Designing a minibinder against an HTH arsR-type protein

The target is an HTH arsR-type domain-containing protein from Actinomycetes.

Target sequence: MRRLGAVRTRPQEEEEVRVTSTSAGPGDPAPEVLQEAAAVFGLLASPVRLHILWLLAQGEHNVTSLAERVGHALPAVSQHLGKLRLAGLVDARRAGRHTVYFASDPAVGAMVEQVVGGAGEPSAPPRRLRSATA

Starting binder sequence: SYEEEREEKFAKVLEKLKKEGGMSEEDIEEAAEEFFMVLQGNKEEAYKQLKEAGLSEKQIKLIFYYAENFDLDDD

Co-folded model of the target and the binder:
């Protein structure tokens, strides 16, 4: 059920402490997990990329279909797809002469649908615009 | 802004590719999709995809030329 492809956590409390005991909470995510997640959220901080991911979480699309749906020119959409593809959030396969895209990170796809709502469903209230649930 | 300038530059590159390479609309769509893979160094995968899409060796070399000369500064 890990939404960002992060490794499954194991409790680890054996590390030696340089500072006194209160600077880090046991069971907190590892720093590299947080860095990876922050990179993903950085990509999602684009309305166009959010829209693309929302569409791809629901079904496959080629670049022309995406461009029509998101209302942007093909060069711009191709650039966004490149960024998402390099980050492993979408992938592509050949369908005859054309390339079709699909969401390749089910956790991120599900998160996008939950935040902005699924197709044809009544909109859930948008989540607060906070980088953390503080 | 850099992002807008970069998008405009890419659109102009695609027009040049289409004219110089004699590419159909479908060819240029595939070129656009793989351009940034070439730019980011995933050249073997991009080459394979362009070849599978039916682009000629000359067309693929032209795409690589433009991508290798494209500004990598996307900040």
């Amino acid at each position: 059920m890990r939404r960002l492809g992060a490794v499954r956590t194991r409790p680890q409390e054996e590390e030696e402490v340089r500072v006194t005991s209160t600077s880090a909470g046991p069971g907190d995510p590892a720093p590299e997990v947080l860095q990876e997640a922050a990179a993903v959220f950085g990509l999602l901080a684009s309305p166009v990329r959010l829209h693309i991911l929302w569409l791809l979480a629901q079904g496959e699309h080629n670049v022309t279909s995406l461009a029509e749906r998101v209302g942007h020119a093909l060069p711009a959409v191709s650039q966004h797809l490149g960024k998402l593809r390099l980050a492993g959030l979408v992938d592509a396969r050949r369908a005859g002469r054309h390339t079709v895209y699909f969401a390749s990170d089910p956790a991120v796809g599900a998160m996008v649908e939950q935040v902005v709502g699924g197709a044809g469903e009544p909109s859930a209230p948008p989540r607060r615009l906070r980088s953390a649930t503080a | 802004s850099y992002e807008e300038e970069r998008e405009e530059k890419f659109a102009k590159v695609l027009e040049k590719l289409k004219k110089e390479g004699g590419m159909s609309e479908e060819d240029i769509e595939e070129a656009a999709e793989e351009f940034f893979m070439v730019l980011q160094g995933n050249k073997e995968e991009a080459y394979k995809q362009l070849k599978e899409a039916g682009l000629s060796e000359k067309q693929i070399k032209l795409i690589f030329y433009y991508a290798e000369n494209f500004d990598l500064d996307d900040d």

All structures and effects on binding here are computed, not measured.

1. We begin with F36M+E52R, a large predicted loss against the starting binder, our first template. Binder F36, on helix 2, rests against target Q79, while E52, on helix 3, only grazes target R94. The variant cannot be placed reliably on the target. Removing the aromatic ring or bringing a positive charge near an arginine could each be responsible.

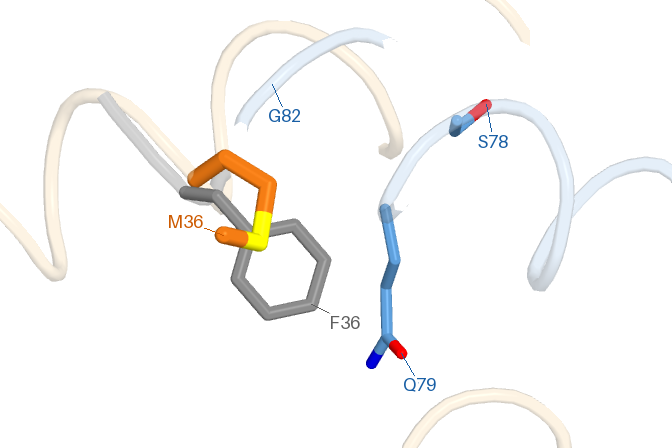
F36M near target S78, Q79 and G82, with the old side chain gray, the new one orange and target residues blue. Only one of the repeated predictions is pictured each time, with dashes for its possible hydrogen bonds; the discussion ignores those that don't recur across predictions.

2. Next, A11L+E30Q also gives a large predicted loss. In the template, A11 on helix 1 sits against target P75, and E30 on helix 2 forms a salt bridge with target R94 and hydrogen bonds with target T99. No convincing complex emerges for the variant. Leucine may crowd the proline, and neutral glutamine cannot keep the salt bridge.

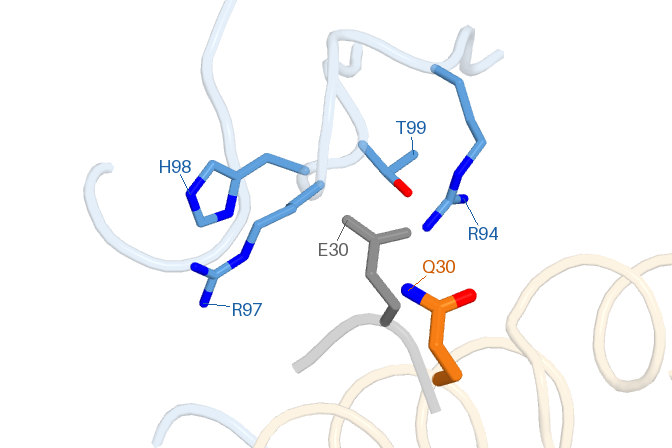
E30Q beside target R94, R97, H98 and T99.

3. With E7A+F36E we get a predicted gain, and a new template. Binder A7 keeps the contact with target A76 and adds a backbone hydrogen bond to target Q79. Binder position 36 shifts from Q79 to target G82, while binder F10 now reaches Q79 and binder E26 leaves target H98. Smaller side chains may let helix 1 settle closer, though we cannot credit either replacement alone.

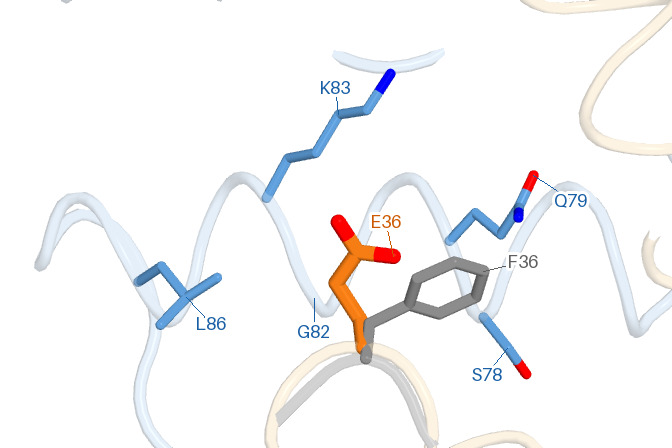
F36E among target Q79, G82, K83 and L86.

4. E33L+M37L produces a large predicted loss. The template's E33 lies against target V63 and Y101, hydrogen bonding to the tyrosine, and its M37 touches target R85 and L86. With both leucines on helix 2, the binder's placement becomes uncertain. Leucine's side chain cannot make that hydrogen bond, which is one possible cause.

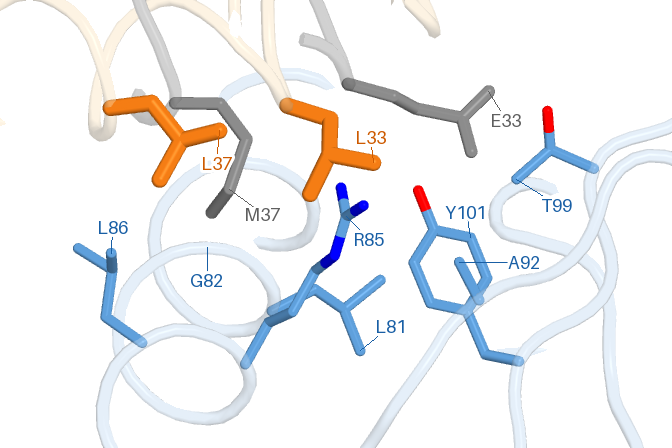
E33L+M37L with target R85, L86, T99 and Y101.

5. For E29H+M37R, the predicted loss is again large. Binder E29 had leaned on target L74, and M37 on target R85 and L86; now there is no dependable arrangement to inspect. An arginine facing R85 plausibly brings charge repulsion, although the histidine may contribute too.

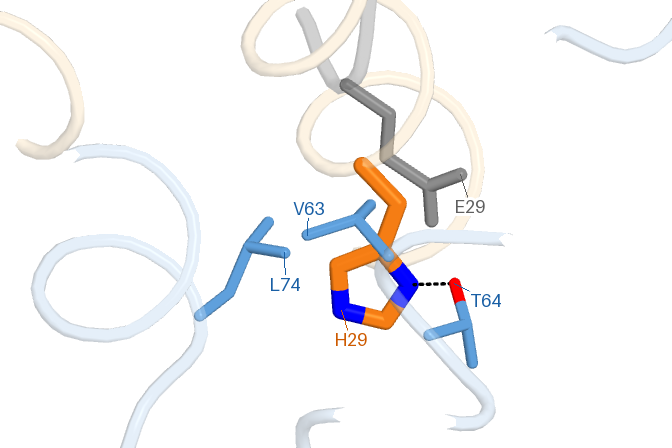
E29H next to target V63, T64 and L74.

6. A11W+A53G leads to a large predicted loss. The template has A11 against target P75 and A53 making a backbone hydrogen bond to target R97, but the variant finds no trustworthy fit. Tryptophan may be too bulky beside the proline, as we suspected of leucine, and glycine may loosen helix 3.

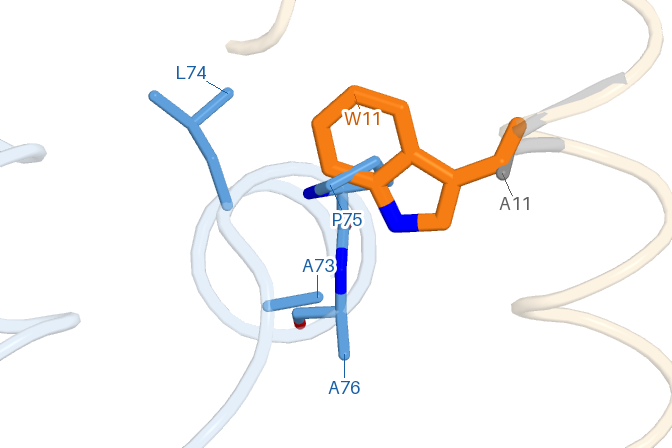
A11W laid onto the template's pose, near target L74, P75 and A76.

7. From L14G+M37E comes another large predicted loss, with no well-defined complex. Glycine removes the binder side chain that covered part of target P75. Glutamate at binder position 37 could in principle pair with target R85, but is probably a poorer partner than methionine for the hydrophobic target L86.

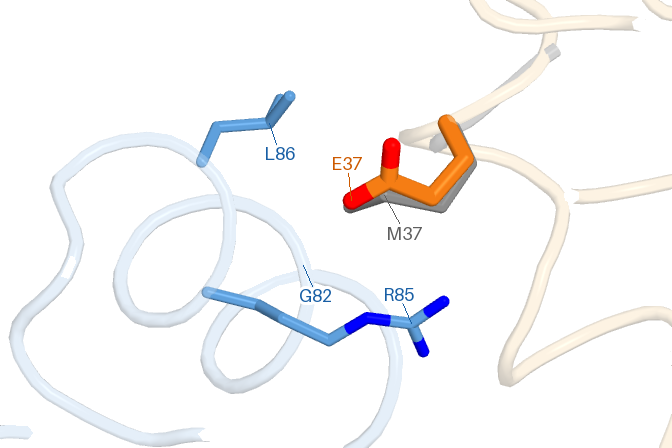
M37E overlaid on the template's pose, with target G82, R85 and L86.

8. E3Q+A7V, both on helix 1, brings a large predicted loss. Binder E3 had salt bridges to target R49 and K83, whereas Q3 holds no lasting contact. Binder V7 still touches target A76 but lacks the backbone hydrogen bond to target Q79, perhaps because branched valine holds the helix away. The bridge from binder D27 to target R97 also disappears.

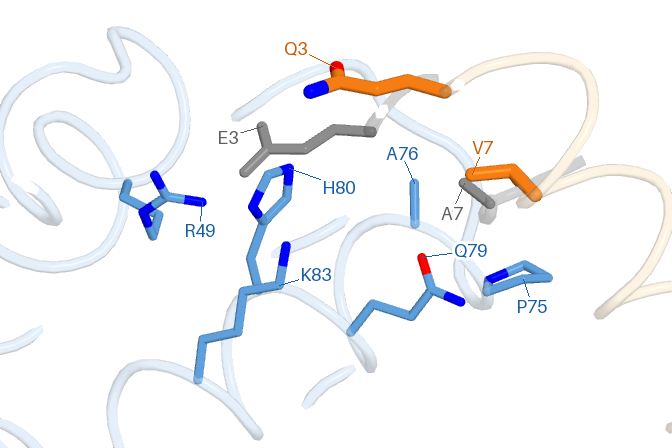
E3Q+A7V facing target R49, A76, Q79 and K83.

9. The pair E34W+A53Y shows a large predicted loss. Binder position 34 trades its salt bridge with target R85 for simple packing, and position 53 does likewise with its backbone hydrogen bond to target R97. Aromatic rings can lie against arginines, but here that seems a poor substitute for the polar contacts.

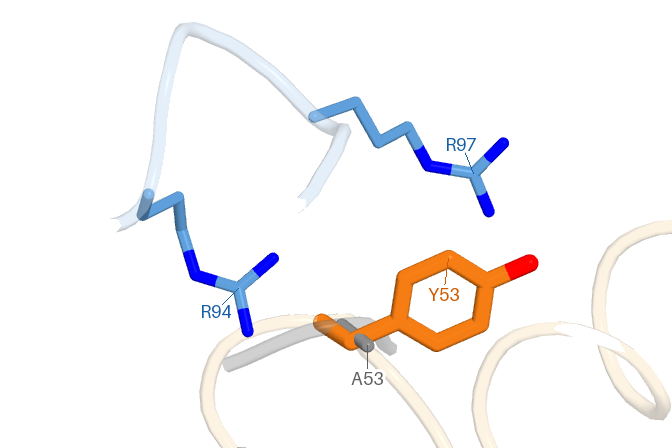
A53Y alongside target R94 and R97.

10. E29Q+E33D results in a predicted loss. Binder position 29 moves from target L74 to V63 and hydrogen bonds to target S78. The shorter binder D33 leaves V63, keeps its bond to target Y101, and adds a hydrogen bond to target T99 and a backbone one to target R85. Binder E26 loses its salt bridge to target R97. With contacts both made and broken, no clear cause stands out.

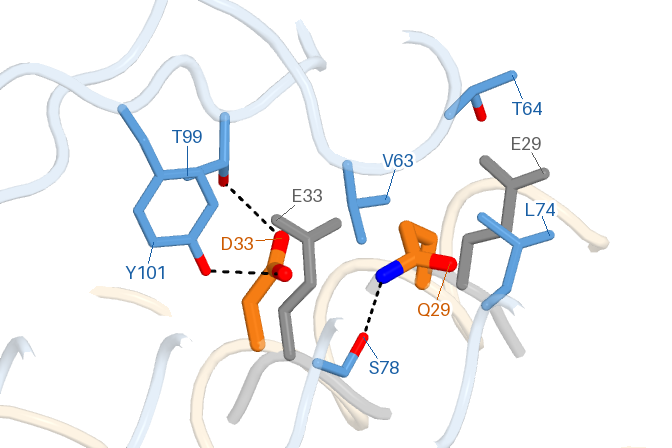
E29Q+E33D amid target V63, L74, S78, T99 and Y101.

11. R6Q+Q40H yields a predicted gain and becomes the template. Binder R6 sat close to the like charge of target K83, while neutral Q6 just brushes target Q79. Binder H40 rests on target L86, as glutamine did. Relief of repulsion is a reasonable explanation, though the histidine ring may also suit the leucine better.

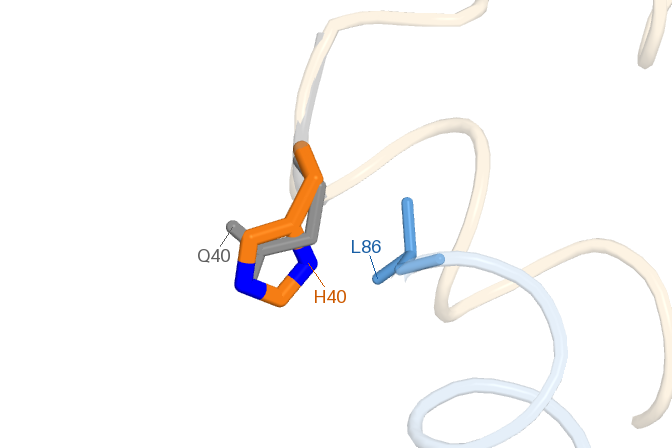
Q40H beside target L86.

12. Trying F10L+M37L gives a predicted gain, and we carry both forward. Binder L10 retains target P75 and Q79, and L37 retains target R85 and L86. Elsewhere, binder Q6 gains a backbone hydrogen bond to Q79, and binder E29 touches target V63 and hydrogen bonds to target T64. The leucines may seat both helices more snugly. Since L37 is accepted here, suspicion in variant 4 shifts toward E33L, although the template differs.

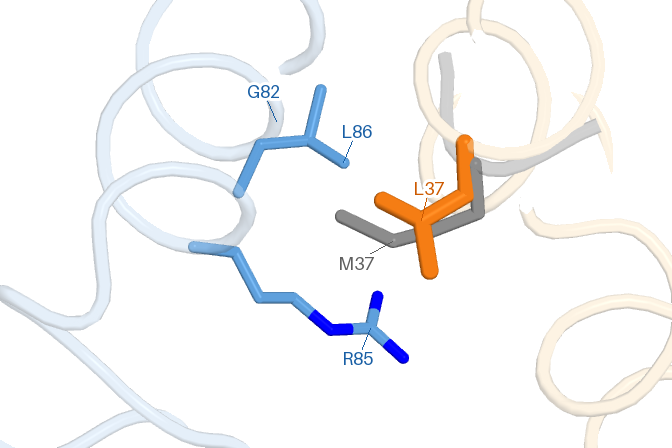
M37L near target G82, R85 and L86.

13. E3L+E36L causes a large predicted loss. The template's E3 pairs with target R49 and its E36 lies on target G82; with leucines, no reliable binding mode remains. As in variant 8, giving up the charge at position 3 may be costly, and position 36 may also prefer a polar residue.

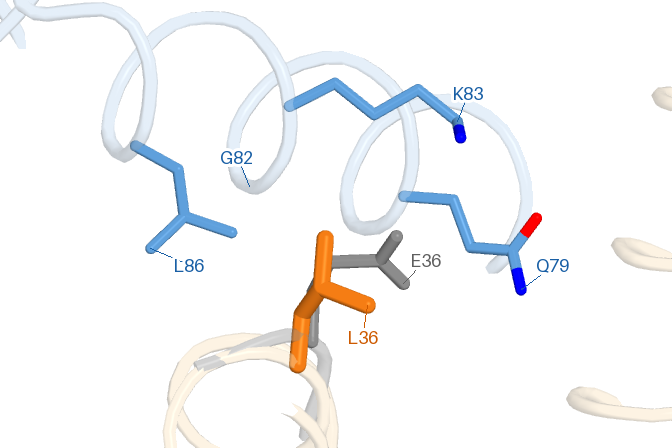
E36L with target Q79, G82, K83 and L86.

14. For E26Y+E33L we see a predicted loss. Binder E26 hardly reached target R97, and Y26 lies against target H98 instead. Binder L33 keeps target V63 and Y101 and adds target S78, but gives up the hydrogen bond to Y101. The extra packing may not repay that bond.

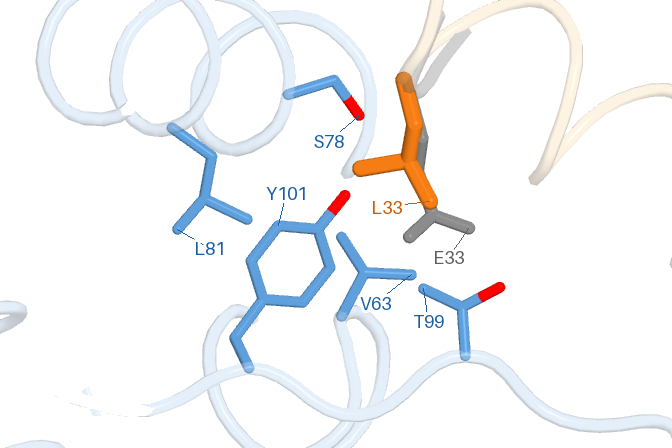
E33L among target V63, S78 and Y101.

15. E3A+E34Y registers a large predicted loss. Binder A3 only skims target Q79, and Y34 packs against and hydrogen bonds to target T99. The former glutamates' salt bridges to target R49 and R85 are gone. So are the contacts of binder E29, H40 and E45 with target V63, L86 and R85, respectively, suggesting that the disturbance spreads across the interface.

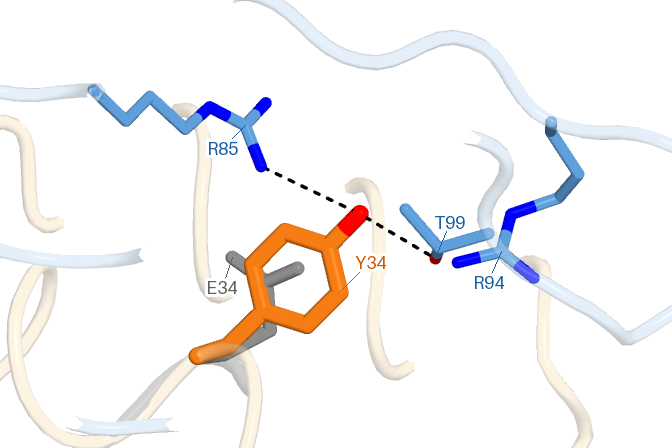
E34Y near target R85, R94 and T99.

16. With E34K+D74K, there is a large predicted loss, and the binder cannot be positioned with confidence. Binder D74, in a loop, had no persistent target contact, whereas E34 paired with target R85. Turning that attraction into repulsion is the likelier cause, though both replacements add positive charge against an arginine-rich site.

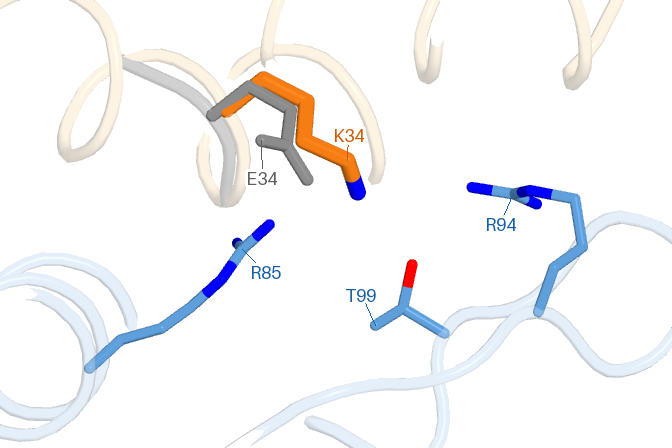
E34K superimposed on the template's pose, with target R85, R94 and T99.

17. E33L+Q49E comes out as a predicted loss. Binder position 49 converts a hydrogen bond with target R94 into a salt bridge. Binder L33 again touches target V63, S78 and Y101 without hydrogen bonding to the tyrosine. Every variant containing E33L fares worse, which suggests that glutamate matters here, although the replacement is never tested alone.

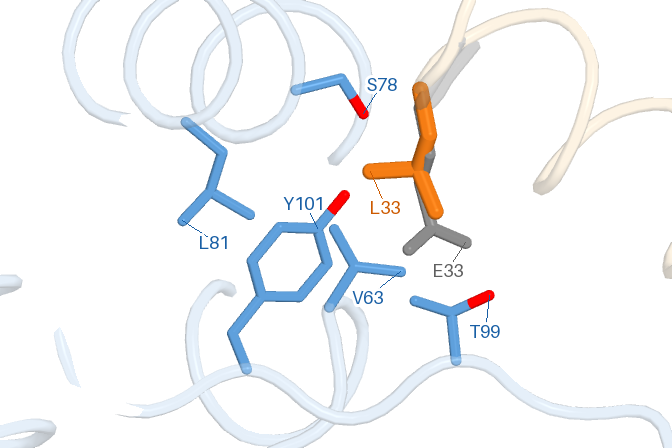
E33L beside target V63, S78, T99 and Y101.

The best design is variant 12, which carries R6Q+E7A+F10L+F36E+M37L+Q40H. It shows a large predicted gain over the start, with a confidently modelled interface.

Final binder sequence: SYEEEQAEKLAKVLEKLKKEGGMSEEDIEEAAEEFELVLHGNKEEAYKQLKEAGLSEKQIKLIFYYAENFDLDDD

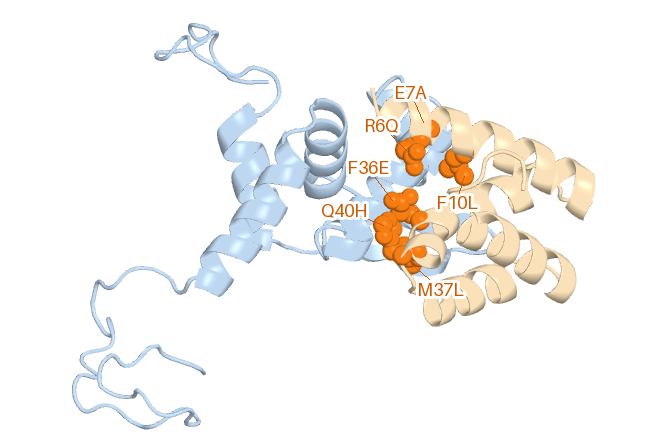
The final complex, with the target pale blue, the binder pale orange and side chains that differ from the start as orange spheres.

So what does this target want? Because replacements came in pairs, single-position preferences are inferences. The predictions favor acidic side chains facing the target's arginines: binder E3 at R49, E30 at R94, and E34 and E45 at R85. They also favor keeping binder E29 and E33, whose glutamates combine packing near target V63 with hydrogen bonds to target T64 and Y101, respectively.

Around target P75, A76 and Q79, the favored binder has small alanines at 7 and 11, leucines at 10 and 14, and neutral glutamine at 6. On helix 2, it places E36 against target G82, with L37 and H40 covering target L86.

The predictions argue against positive charge near target K83 or R85, extra bulk at binder positions 7 and 11, glycine in the contacting helices, and either charge at binder position 37. Above all, they disfavor trading the binder's salt-bridged or hydrogen-bonded glutamates for hydrophobic packing.